Target, arsenate reductase from Bacteroidota: MITLLHNPACSKSSCAMDYSLQFPGLAIQTRWYVQDPLSKTELQELVQKLQLPAREIVRITEKDFIAQFGTETLDEETYLDILVQQPQFLQRPILIDGNTAFIGRPPELILDYLSAKAQA

Starting antibody Fv, with heavy (H:) and light (L:) chains each numbered sequentially: VH: QVQLLESGGKLVKPGGSLRLSCAASGFTIGENNMIWIRQAPGKGLEWISYIDAYVNLKIYADSLMGRFTISRDNAKNSLYLQMNSLRTEDTAVYYCARKYYNDDEDDDDDEVYYHWGQGTLVTVSS VL: DIVMTQSPLSLPVTPGEPASISCRSSQSLLLSNGKNYLEWYLQKPGQSPQLLIYLASNRASGVPDRFSGSGSGTDFTLKISRVEAEDAGVYYCMQTKLVKVTFGGGTKVEIK

Backbone model:
């Protein structure tokens, strides 16, 4: 089971790619993380799978984020608490496959990963 | 500035083994999807193997019958192809290639392509 | 697997004349993001393939503007508006929709 953390309200062309249509033989679950937010436990597990600082899964350059929290580095727990309260700040898309995860930016990284899984 | 340099190609007897190396410069190999491609003398191009940037997902051409193993060493910034049970039809120039992506914050950027090395010749002959 | 069919196999050209090479794929290379995942290469004798065109129509850095790529879905064309002597070699199309990339059979462009 592959999980994609995604926000369907994104209007960019990269957000229009439908991976389930491109790879119908793969078990892909899309989680709309704004409508179905991740818990703090899920965010902690995500950070472990990504092996990245929590800051890297937050859209810290977004204008609304900067207006609320500024530009200085916050501690790890603060970023996770922000994402629990305001899930729209989660970096997207994110691919999760078992015990591993990565941020799909640019979107060709997700395309290539799914292509390789379909051919494996 | 970006360069891929394959090495290790030589004459090997059928049934032998050989490891090819692909040294990367100007970019970090562990952040890039990498492939091996070969070209038999006077023939077309054939994909051999792939390794992804992040989770070490590996795939191989069915024609290799499990004889080859792709790997990388991030500390040496190098990609490898371990070739076992070599056959005369494995005679080819072997290329490594890097899939380049623009990692701009704007996902609408249109730069996605492969960058190739110079190749290394493997000859399998009695 | 995506099969790539290239034509013609051999293309003799007079310098200064146009040339056109066709590539057809067994599956659409157009994904829902609006991009066609096809590349064109030139391989000169004794050299690795050199990228000319990526994403079907974008010229790679340093490639002269006499080279252009067009097409979408399953049908693609590389055009050289005025062939020069250094354009001789074997041209390949390559699909990059899948990580198992596949190539056309090649088109040998010869001057004369």
């Amino acid at each position: 089971m592959i999980t994609l953390l995604h926000n369907p309200a994104c209007s960019k062309s990269s957000c229009a790619m439908d991976y389930s249509l491109q790879f119908p033989g793969l078990a892909i679950q899309t989680r709309w993380y704004v409508q179905d937010p991740l818990s703090k436990t899920e965010l902690q597990e995500l950070v472990q799978k990504l092996q990245l600082p929590a800051r890297e899964i937050v859209r810290i350059t977004e204008k609304d984020f900067i207006a609320q929290f500024g530009t200085e580095t916050l501690d790890e727990e603060t970023y996770l608490d922000i994402l629990v309260q305001q899930p729209q700040f989660l970096q997207r898309p994110i691919l999760i496959d078992g015990n591993t995860a990565f941020i799909g930016r640019p979107p060709e990284l997700i395309l290539d990963y799914l292509s390789a899984k379909a051919q494996a | 500035q970006v360069q891929l340099l394959e090495s290790g190609g030589k004459l090997v007897k059928p049934g032998g083994s050989l490891r090819l190396s692909c040294a990367a410069s100007g970019f970090t190999i562990g952040e890039n999807n990498m492939i091996w491609i070969r070209q038999a003398p006077g023939k077309g191009l054939e994909w051999i193997s792939y390794i992804d940037a992040y989770v070490n997902l590996k795939i191989y051409a069915d024609s290799l019958m499990g004889r080859f193993t792709i790997s990388r060493d991030n500390a040496k910034n190098s990609l490898y192809l371990q070739m076992n049970s070599l056959r005369t039809e494995d005679t080819a120039v072997y290329y490594c290639a890097r899939k380049y992506y623009n990692d701009d914050e704007d996902d609408d950027d249109d730069e996605v392509y492969y960058h190739w090395g110079q190749g290394t010749l493997v000859t399998v002959s009695s | 697997d995506i099969v790539m069919t290239q034509s013609p196999l051999s293309l003799p050209v007079t310098p200064g004349e146009p040339a056109s090479i066709s590539c057809r794929s067994s599956q659409s290379l157009l994904l829902s993001n609006g991009k066609n995942y096809l590349e064109w290469y030139l391989q000169k004798p004794g050299q690795s393939p050199q990228l000319l065109i990526y994403l079907a129509s974008n010229r790679a850095s340093g490639v002269p503007d006499r080279f252009s790529g067009s097409g979408s879905g399953t049908d693609f064309t590389l055009k050289i508006s005025r062939v020069e002597a250094e354009d001789a070699g074997v041209y390949y199309c390559m699909q990059t929709k899948l990580v198992k990339v596949t190539f056309g059979g090649g088109t040998k462009v010869e001057i004369k």

All structures and binding outcomes here are computed, not measured.

## Trial 1: H:Tyr54

Changing H:tyrosine 54 to isoleucine is predicted to strengthen binding. In CDR-H2, the tyrosine lies against target Phe102 and Leu109, while isoleucine keeps only Phe102. Elsewhere, L:Lys97 and L:Leu98 reach target Gln22 and Phe23, and H:Asn33 loses its hydrogen bond to target Asp112. The smaller side chain may let the antibody settle differently. This variant becomes the template, the design that subsequent changes build on.

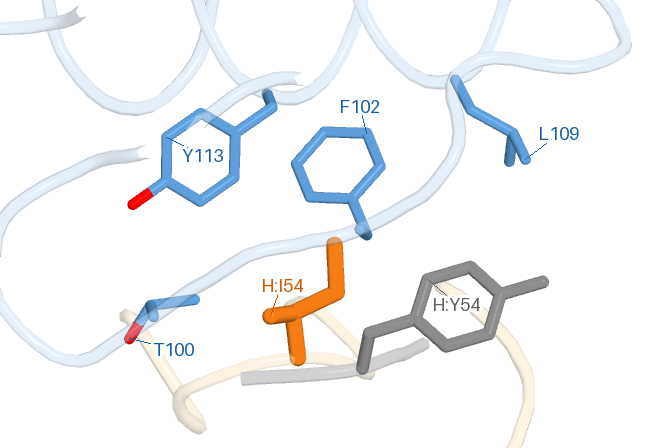
H:tyrosine 54 (gray) to isoleucine (orange), with target Thr100, Phe102, Leu109 and Tyr113 (blue). The close-ups each come from a single predicted structure, whose polar contacts are dashed; the text follows the consensus of the predictions, so the two can differ.

## Trial 2: H:Lys99

With H:lysine 99 to tyrosine, the predicted interface is far worse than the template's. This CDR-H3 lysine forms a salt bridge with target Asp112, which a neutral ring cannot replace. The variant has no reliable pose, so lost charge pairing is only a plausible explanation.

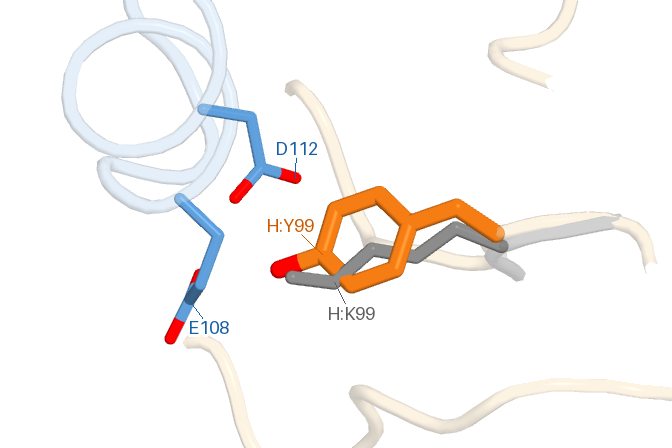
H:lysine 99 to tyrosine, overlaid on the template's pose near target Glu108 and Asp112.

## Trial 3: L:Lys100

For L:lysine 100 to arginine, the prediction is much worse binding. The CDR-L3 lysine rests against target Gln119, and the arginine variant cannot be placed with confidence. Since the charge is preserved, that modest contact does not explain so large a loss.

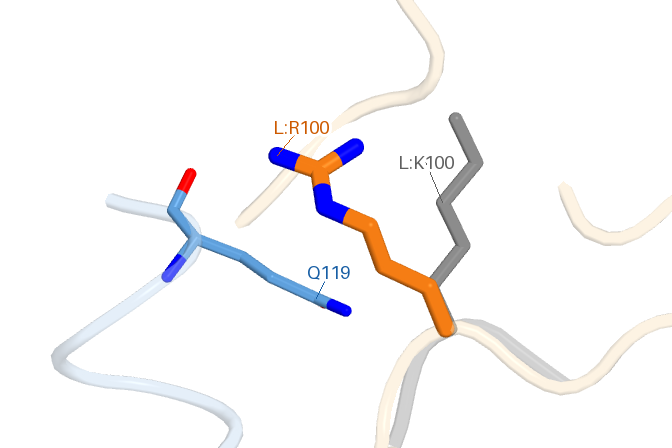
L:lysine 100 to arginine, overlaid on the template's pose near target Gln119.

## Trial 4: H:Leu57

Predicted affinity is about unchanged after H:leucine 57 to isoleucine. Both isomers lie against Ala116 and Lys117 on a target helix, so this CDR-H2 position seems indifferent to where the side chain branches. The template keeps leucine.

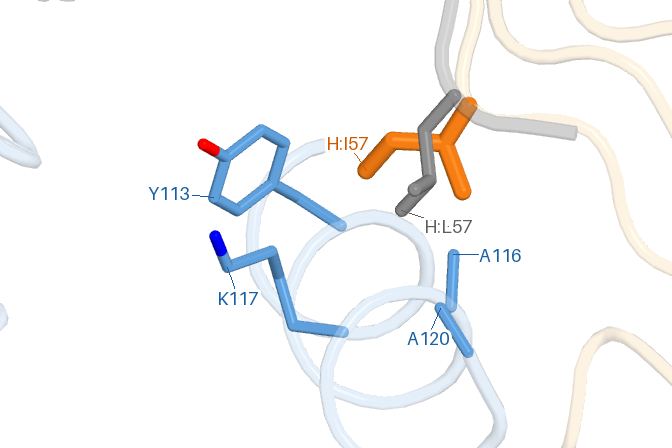
H:leucine 57 to isoleucine, with target Tyr113, Ala116, Lys117 and Ala120.

## Trial 5: H:Tyr50 and L:Thr96

Relative to the template, H:tyrosine 50 to phenylalanine with L:threonine 96 to proline is expected to bind far worse. The tyrosine covers target Ala116, the threonine grazes target Asp112, and no dependable pose emerges for the variant. Proline could distort the CDR-L3 backbone, but this trial alone cannot separate the changes.

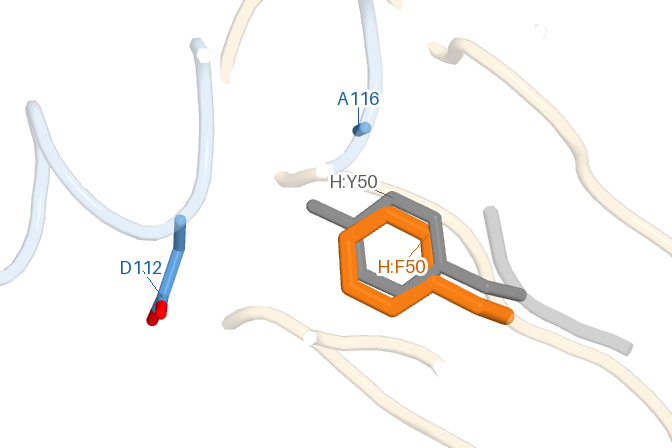
H:tyrosine 50 to phenylalanine, with target Asp112 and Ala116.

## Trial 6: L:Asn33

Changing L:asparagine 33 to phenylalanine produces tighter predicted binding. The CDR-L1 asparagine only brushes target Pro107 and Glu108, whereas the ring settles against target Ser13, Cys15 and Pro107. Burying more surface probably outweighs the hydrogen bond lost between L:Ser32 and target Asp18. L:Phe33 joins the template.

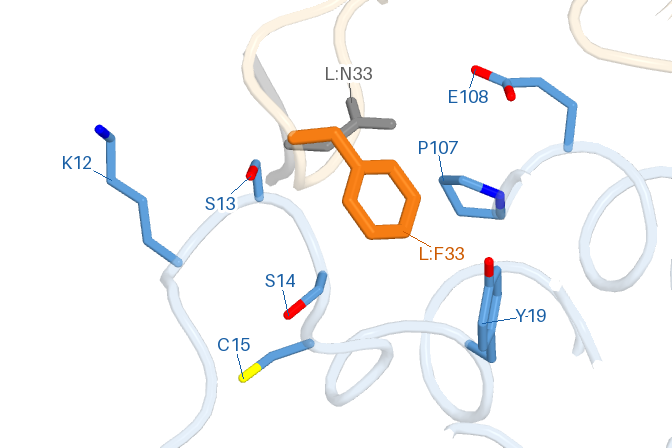
L:asparagine 33 to phenylalanine, with target Ser13, Cys15, Pro107 and their neighbors.

## Trial 7: L:Val99

The L:valine 99 to threonine variant is predicted to bind less strongly. This CDR-L3 valine nestles against target Asp112, Ser115 and Ala116, and its backbone hydrogen-bonds to Ser115. Threonine keeps that bond and adds one to target Gln119, but stops packing against Ser115 and Ala116. The new polar contact apparently does not repay the lost nonpolar fit.

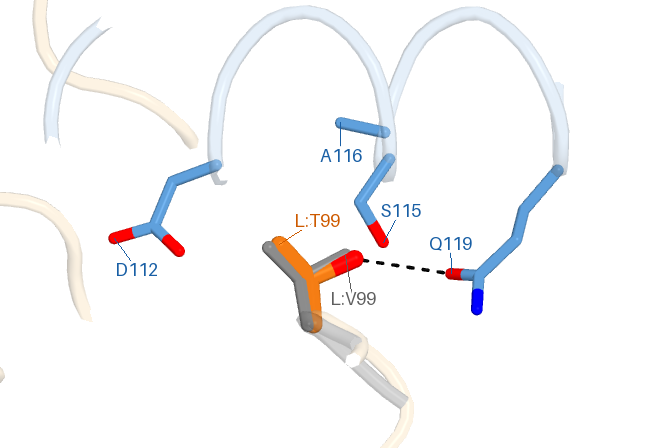
L:valine 99 to threonine, with target Asp112, Ser115, Ala116 and Gln119.

## Trial 8: H:Tyr50

With H:tyrosine 50 to lysine, the predicted interface is much poorer than the template's, and no credible pose remains. A flexible, charged side chain is presumably a poor substitute for a ring lying over the methyl group of target Ala116.

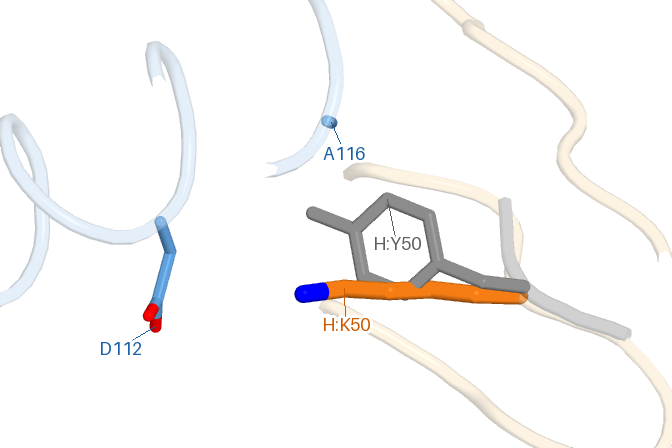
H:tyrosine 50 to lysine, overlaid on the template's pose near target Asp112 and Ala116.

## Trial 9: H:Ile59 and H:Lys99

For H:isoleucine 59 to valine with H:lysine 99 to histidine, the prediction is far weaker binding. The isoleucine touches target Ala116 and Gln119, and the lysine pairs with target Asp112. The variant's placement is uncertain. Histidine, being shorter and mostly neutral, would hardly sustain the salt bridge, which echoes trial 2, though valine may contribute.

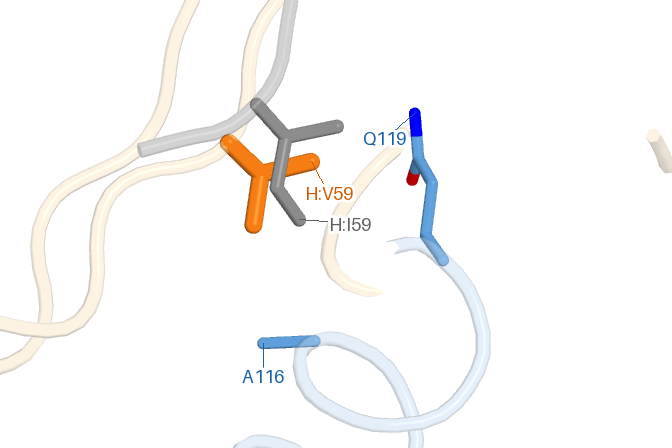
H:isoleucine 59 to valine, with target Ala116 and Gln119.

## Trial 10: H:Tyr50 and H:Tyr101

Predicted affinity falls sharply after H:tyrosine 50 to aspartate with H:tyrosine 101 to methionine. Besides the ring over target Ala116, this removes a CDR-H3 ring that spans target Pro106, Glu108, Leu109 and Asp112 and hydrogen-bonds to Asp112. No trustworthy pose results, and either change could be responsible.

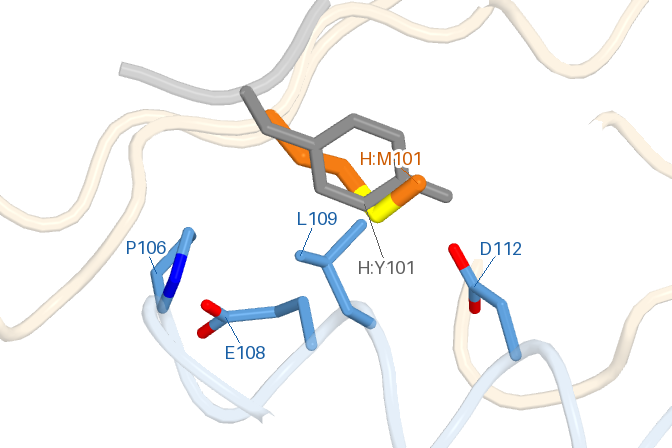
H:tyrosine 101 to methionine, overlaid on the template's pose near target Pro106, Glu108, Leu109 and Asp112.

## Trial 11: H:Tyr50

Relative to the template, H:tyrosine 50 to phenylalanine alone is expected to bind about the same. The ring still covers target Ala116, so the hydroxyl appears dispensable. This points to the proline as the likelier problem in trial 5, although the template has since changed. Tyrosine stays.

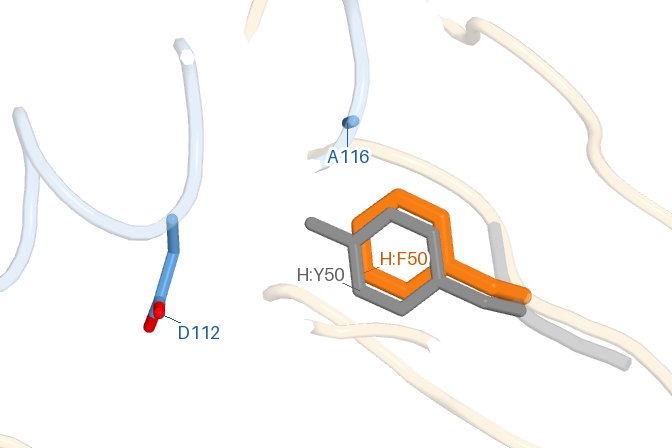
H:tyrosine 50 to phenylalanine, with target Asp112 and Ala116.

## Trial 12: L:Val99

Changing L:valine 99 to alanine produces weaker predicted binding. Alanine retains the backbone hydrogen bond to target Ser115 and still touches target Asp112 and Ala116, but no longer packs against Ser115. Neighboring L:Leu98 takes up that contact, yet a lone methyl seems to underfill the space.

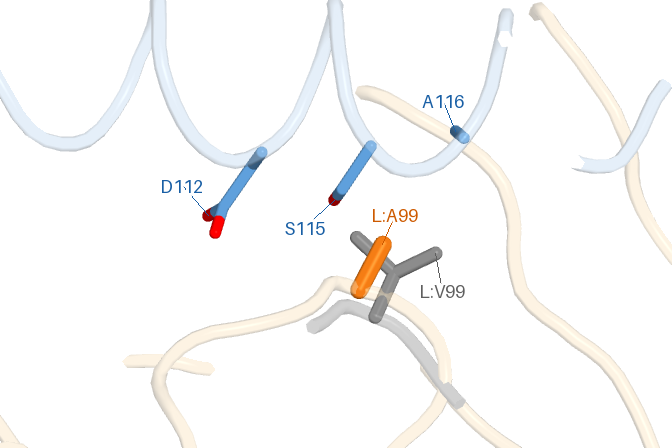
L:valine 99 to alanine, with target Asp112, Ser115 and Ala116.

## Trial 13: L:Tyr37 and L:Lys100

The variant combining L:tyrosine 37 to phenylalanine with L:lysine 100 to histidine is predicted to bind more strongly. In CDR-L1, the ring gives up its hydrogen bond to target Glu108, stays against Glu108 and Leu111, and gains target Tyr19, as does L:Leu31. Histidine, like the lysine in the template, only skims target Gln119. Better nonpolar packing is a plausible reason, but neither change is tested alone. Both enter the template.

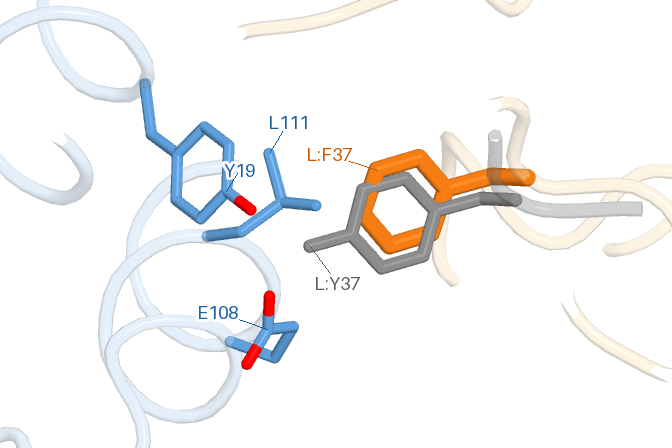
L:tyrosine 37 to phenylalanine, with target Tyr19, Glu108 and Leu111.

## Trial 14: H:Asp52

With H:aspartate 52 to phenylalanine, the predicted interface is far worse than the template's. The CDR-H2 aspartate hardly reaches target Tyr113, while the ring contacts target Phe102, Asp112 and Tyr113. However, H:Ile54 loses Tyr113 and H:Leu57 loses target Ala120, suggesting that the added bulk displaces useful neighbors.

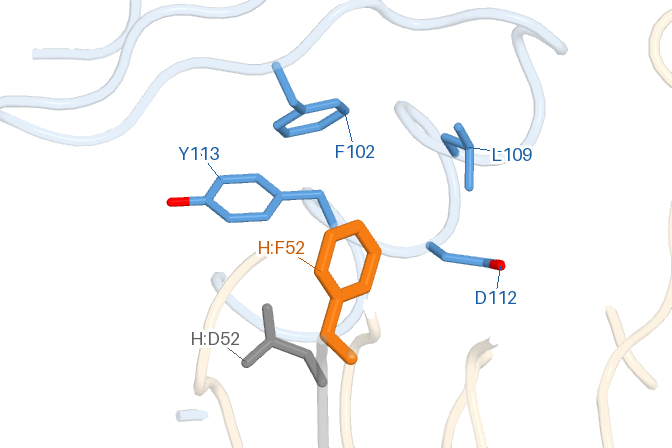
H:aspartate 52 to phenylalanine, with target Phe102, Leu109, Asp112 and Tyr113.

## Trial 15: L:Val99

For L:valine 99 to glutamine, the prediction is much weaker binding. Glutamine trades valine's snug fit for contact with target Leu111 and hydrogen bonds to target Asp112 and Ser115. The pose shifts, taking H:Tyr50 off target Ala116 and H:Ile54 off target Phe102 and Tyr113. The longer, polar side chain seems not to fit the original arrangement.

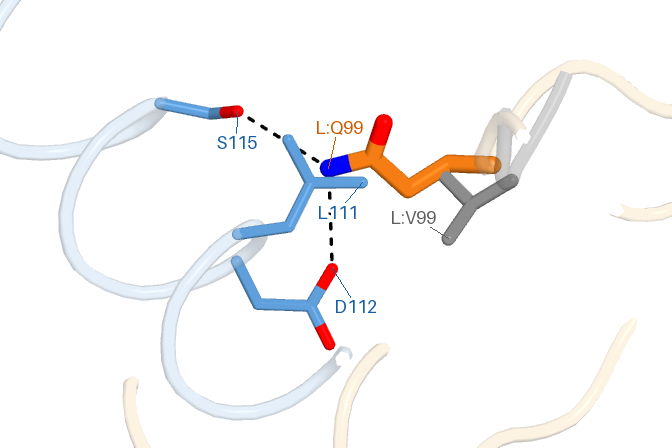
L:valine 99 to glutamine, with the old binder overlaid on the new pose near target Leu111, Asp112 and Ser115.

## Trial 16: H:Asp52 and H:Glu111

Predicted affinity is reduced after H:aspartate 52 to phenylalanine with H:glutamate 111 to isoleucine. The ring now meets target Asp112, Tyr113 and Ala116, and H:Ile54 and H:Leu57 lose the same contacts as in trial 14. The penalty is milder, which the contacts do not explain: neither side chain at H:111 steadily touches the target. The template stands.

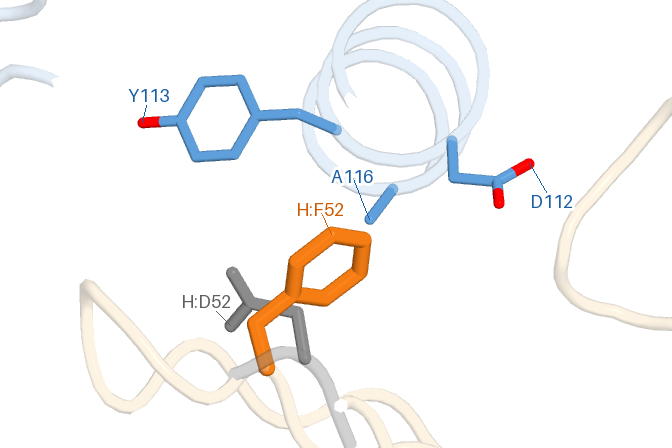
H:aspartate 52 to phenylalanine, with target Asp112, Tyr113 and Ala116.

## The final design

The best design comes from trial 13 and carries H:Ile54, L:Phe33, L:Phe37 and L:His100. Its modelled interface is confident, and it is predicted to bind far better than the starting antibody.

Final sequence: VH: QVQLLESGGKLVKPGGSLRLSCAASGFTIGENNMIWIRQAPGKGLEWISYIDAIVNLKIYADSLMGRFTISRDNAKNSLYLQMNSLRTEDTAVYYCARKYYNDDEDDDDDEVYYHWGQGTLVTVSS VL: DIVMTQSPLSLPVTPGEPASISCRSSQSLLLSFGKNFLEWYLQKPGQSPQLLIYLASNRASGVPDRFSGSGSGTDFTLKISRVEAEDAGVYYCMQTKLVHVTFGGGTKVEIK

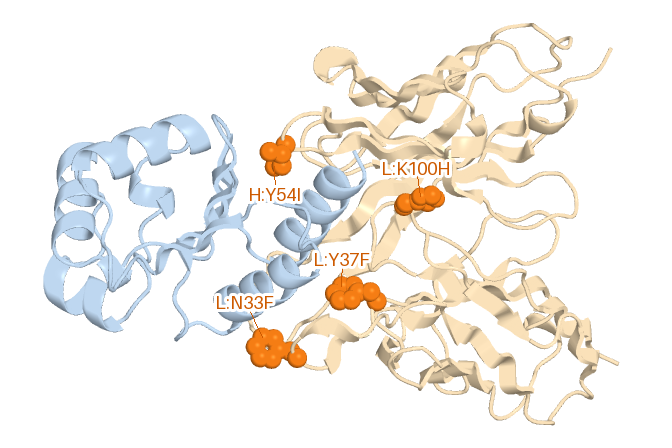
The final complex, with the target pale blue, the binder pale orange and the changed side chains as orange spheres.

## What the target wants

The predictions favor a binder that grips the target's helical stretch from Glu108 to Gln119. Its acidic residues pair with positive charges, Asp112 with H:Lys99 and Glu108 with L:Lys35, while H:Tyr101 adds packing and a hydrogen bond to Asp112. Of these, only H:Lys99 is changed alone, at a large predicted cost.

Around target Ser115 and Ala116, the preference is for well-fitted nonpolar side chains: an aromatic ring at H:50, leucine or isoleucine at H:57, and valine at L:99. Isoleucine at H:54 suits target Phe102 and Tyr113. Phenylalanine at L:33 suits the surface around target Cys15, and phenylalanine at L:37, tested only alongside L:His100, reaches target Tyr19.

The predictions argue against neutralizing H:Lys99, placing charge at H:50, a bulky ring at H:52, arginine at L:100, smaller or polar residues at L:99, and probably proline at L:96. Extra contacts or hydrogen bonds do not appear to help when they cost the packing already in place.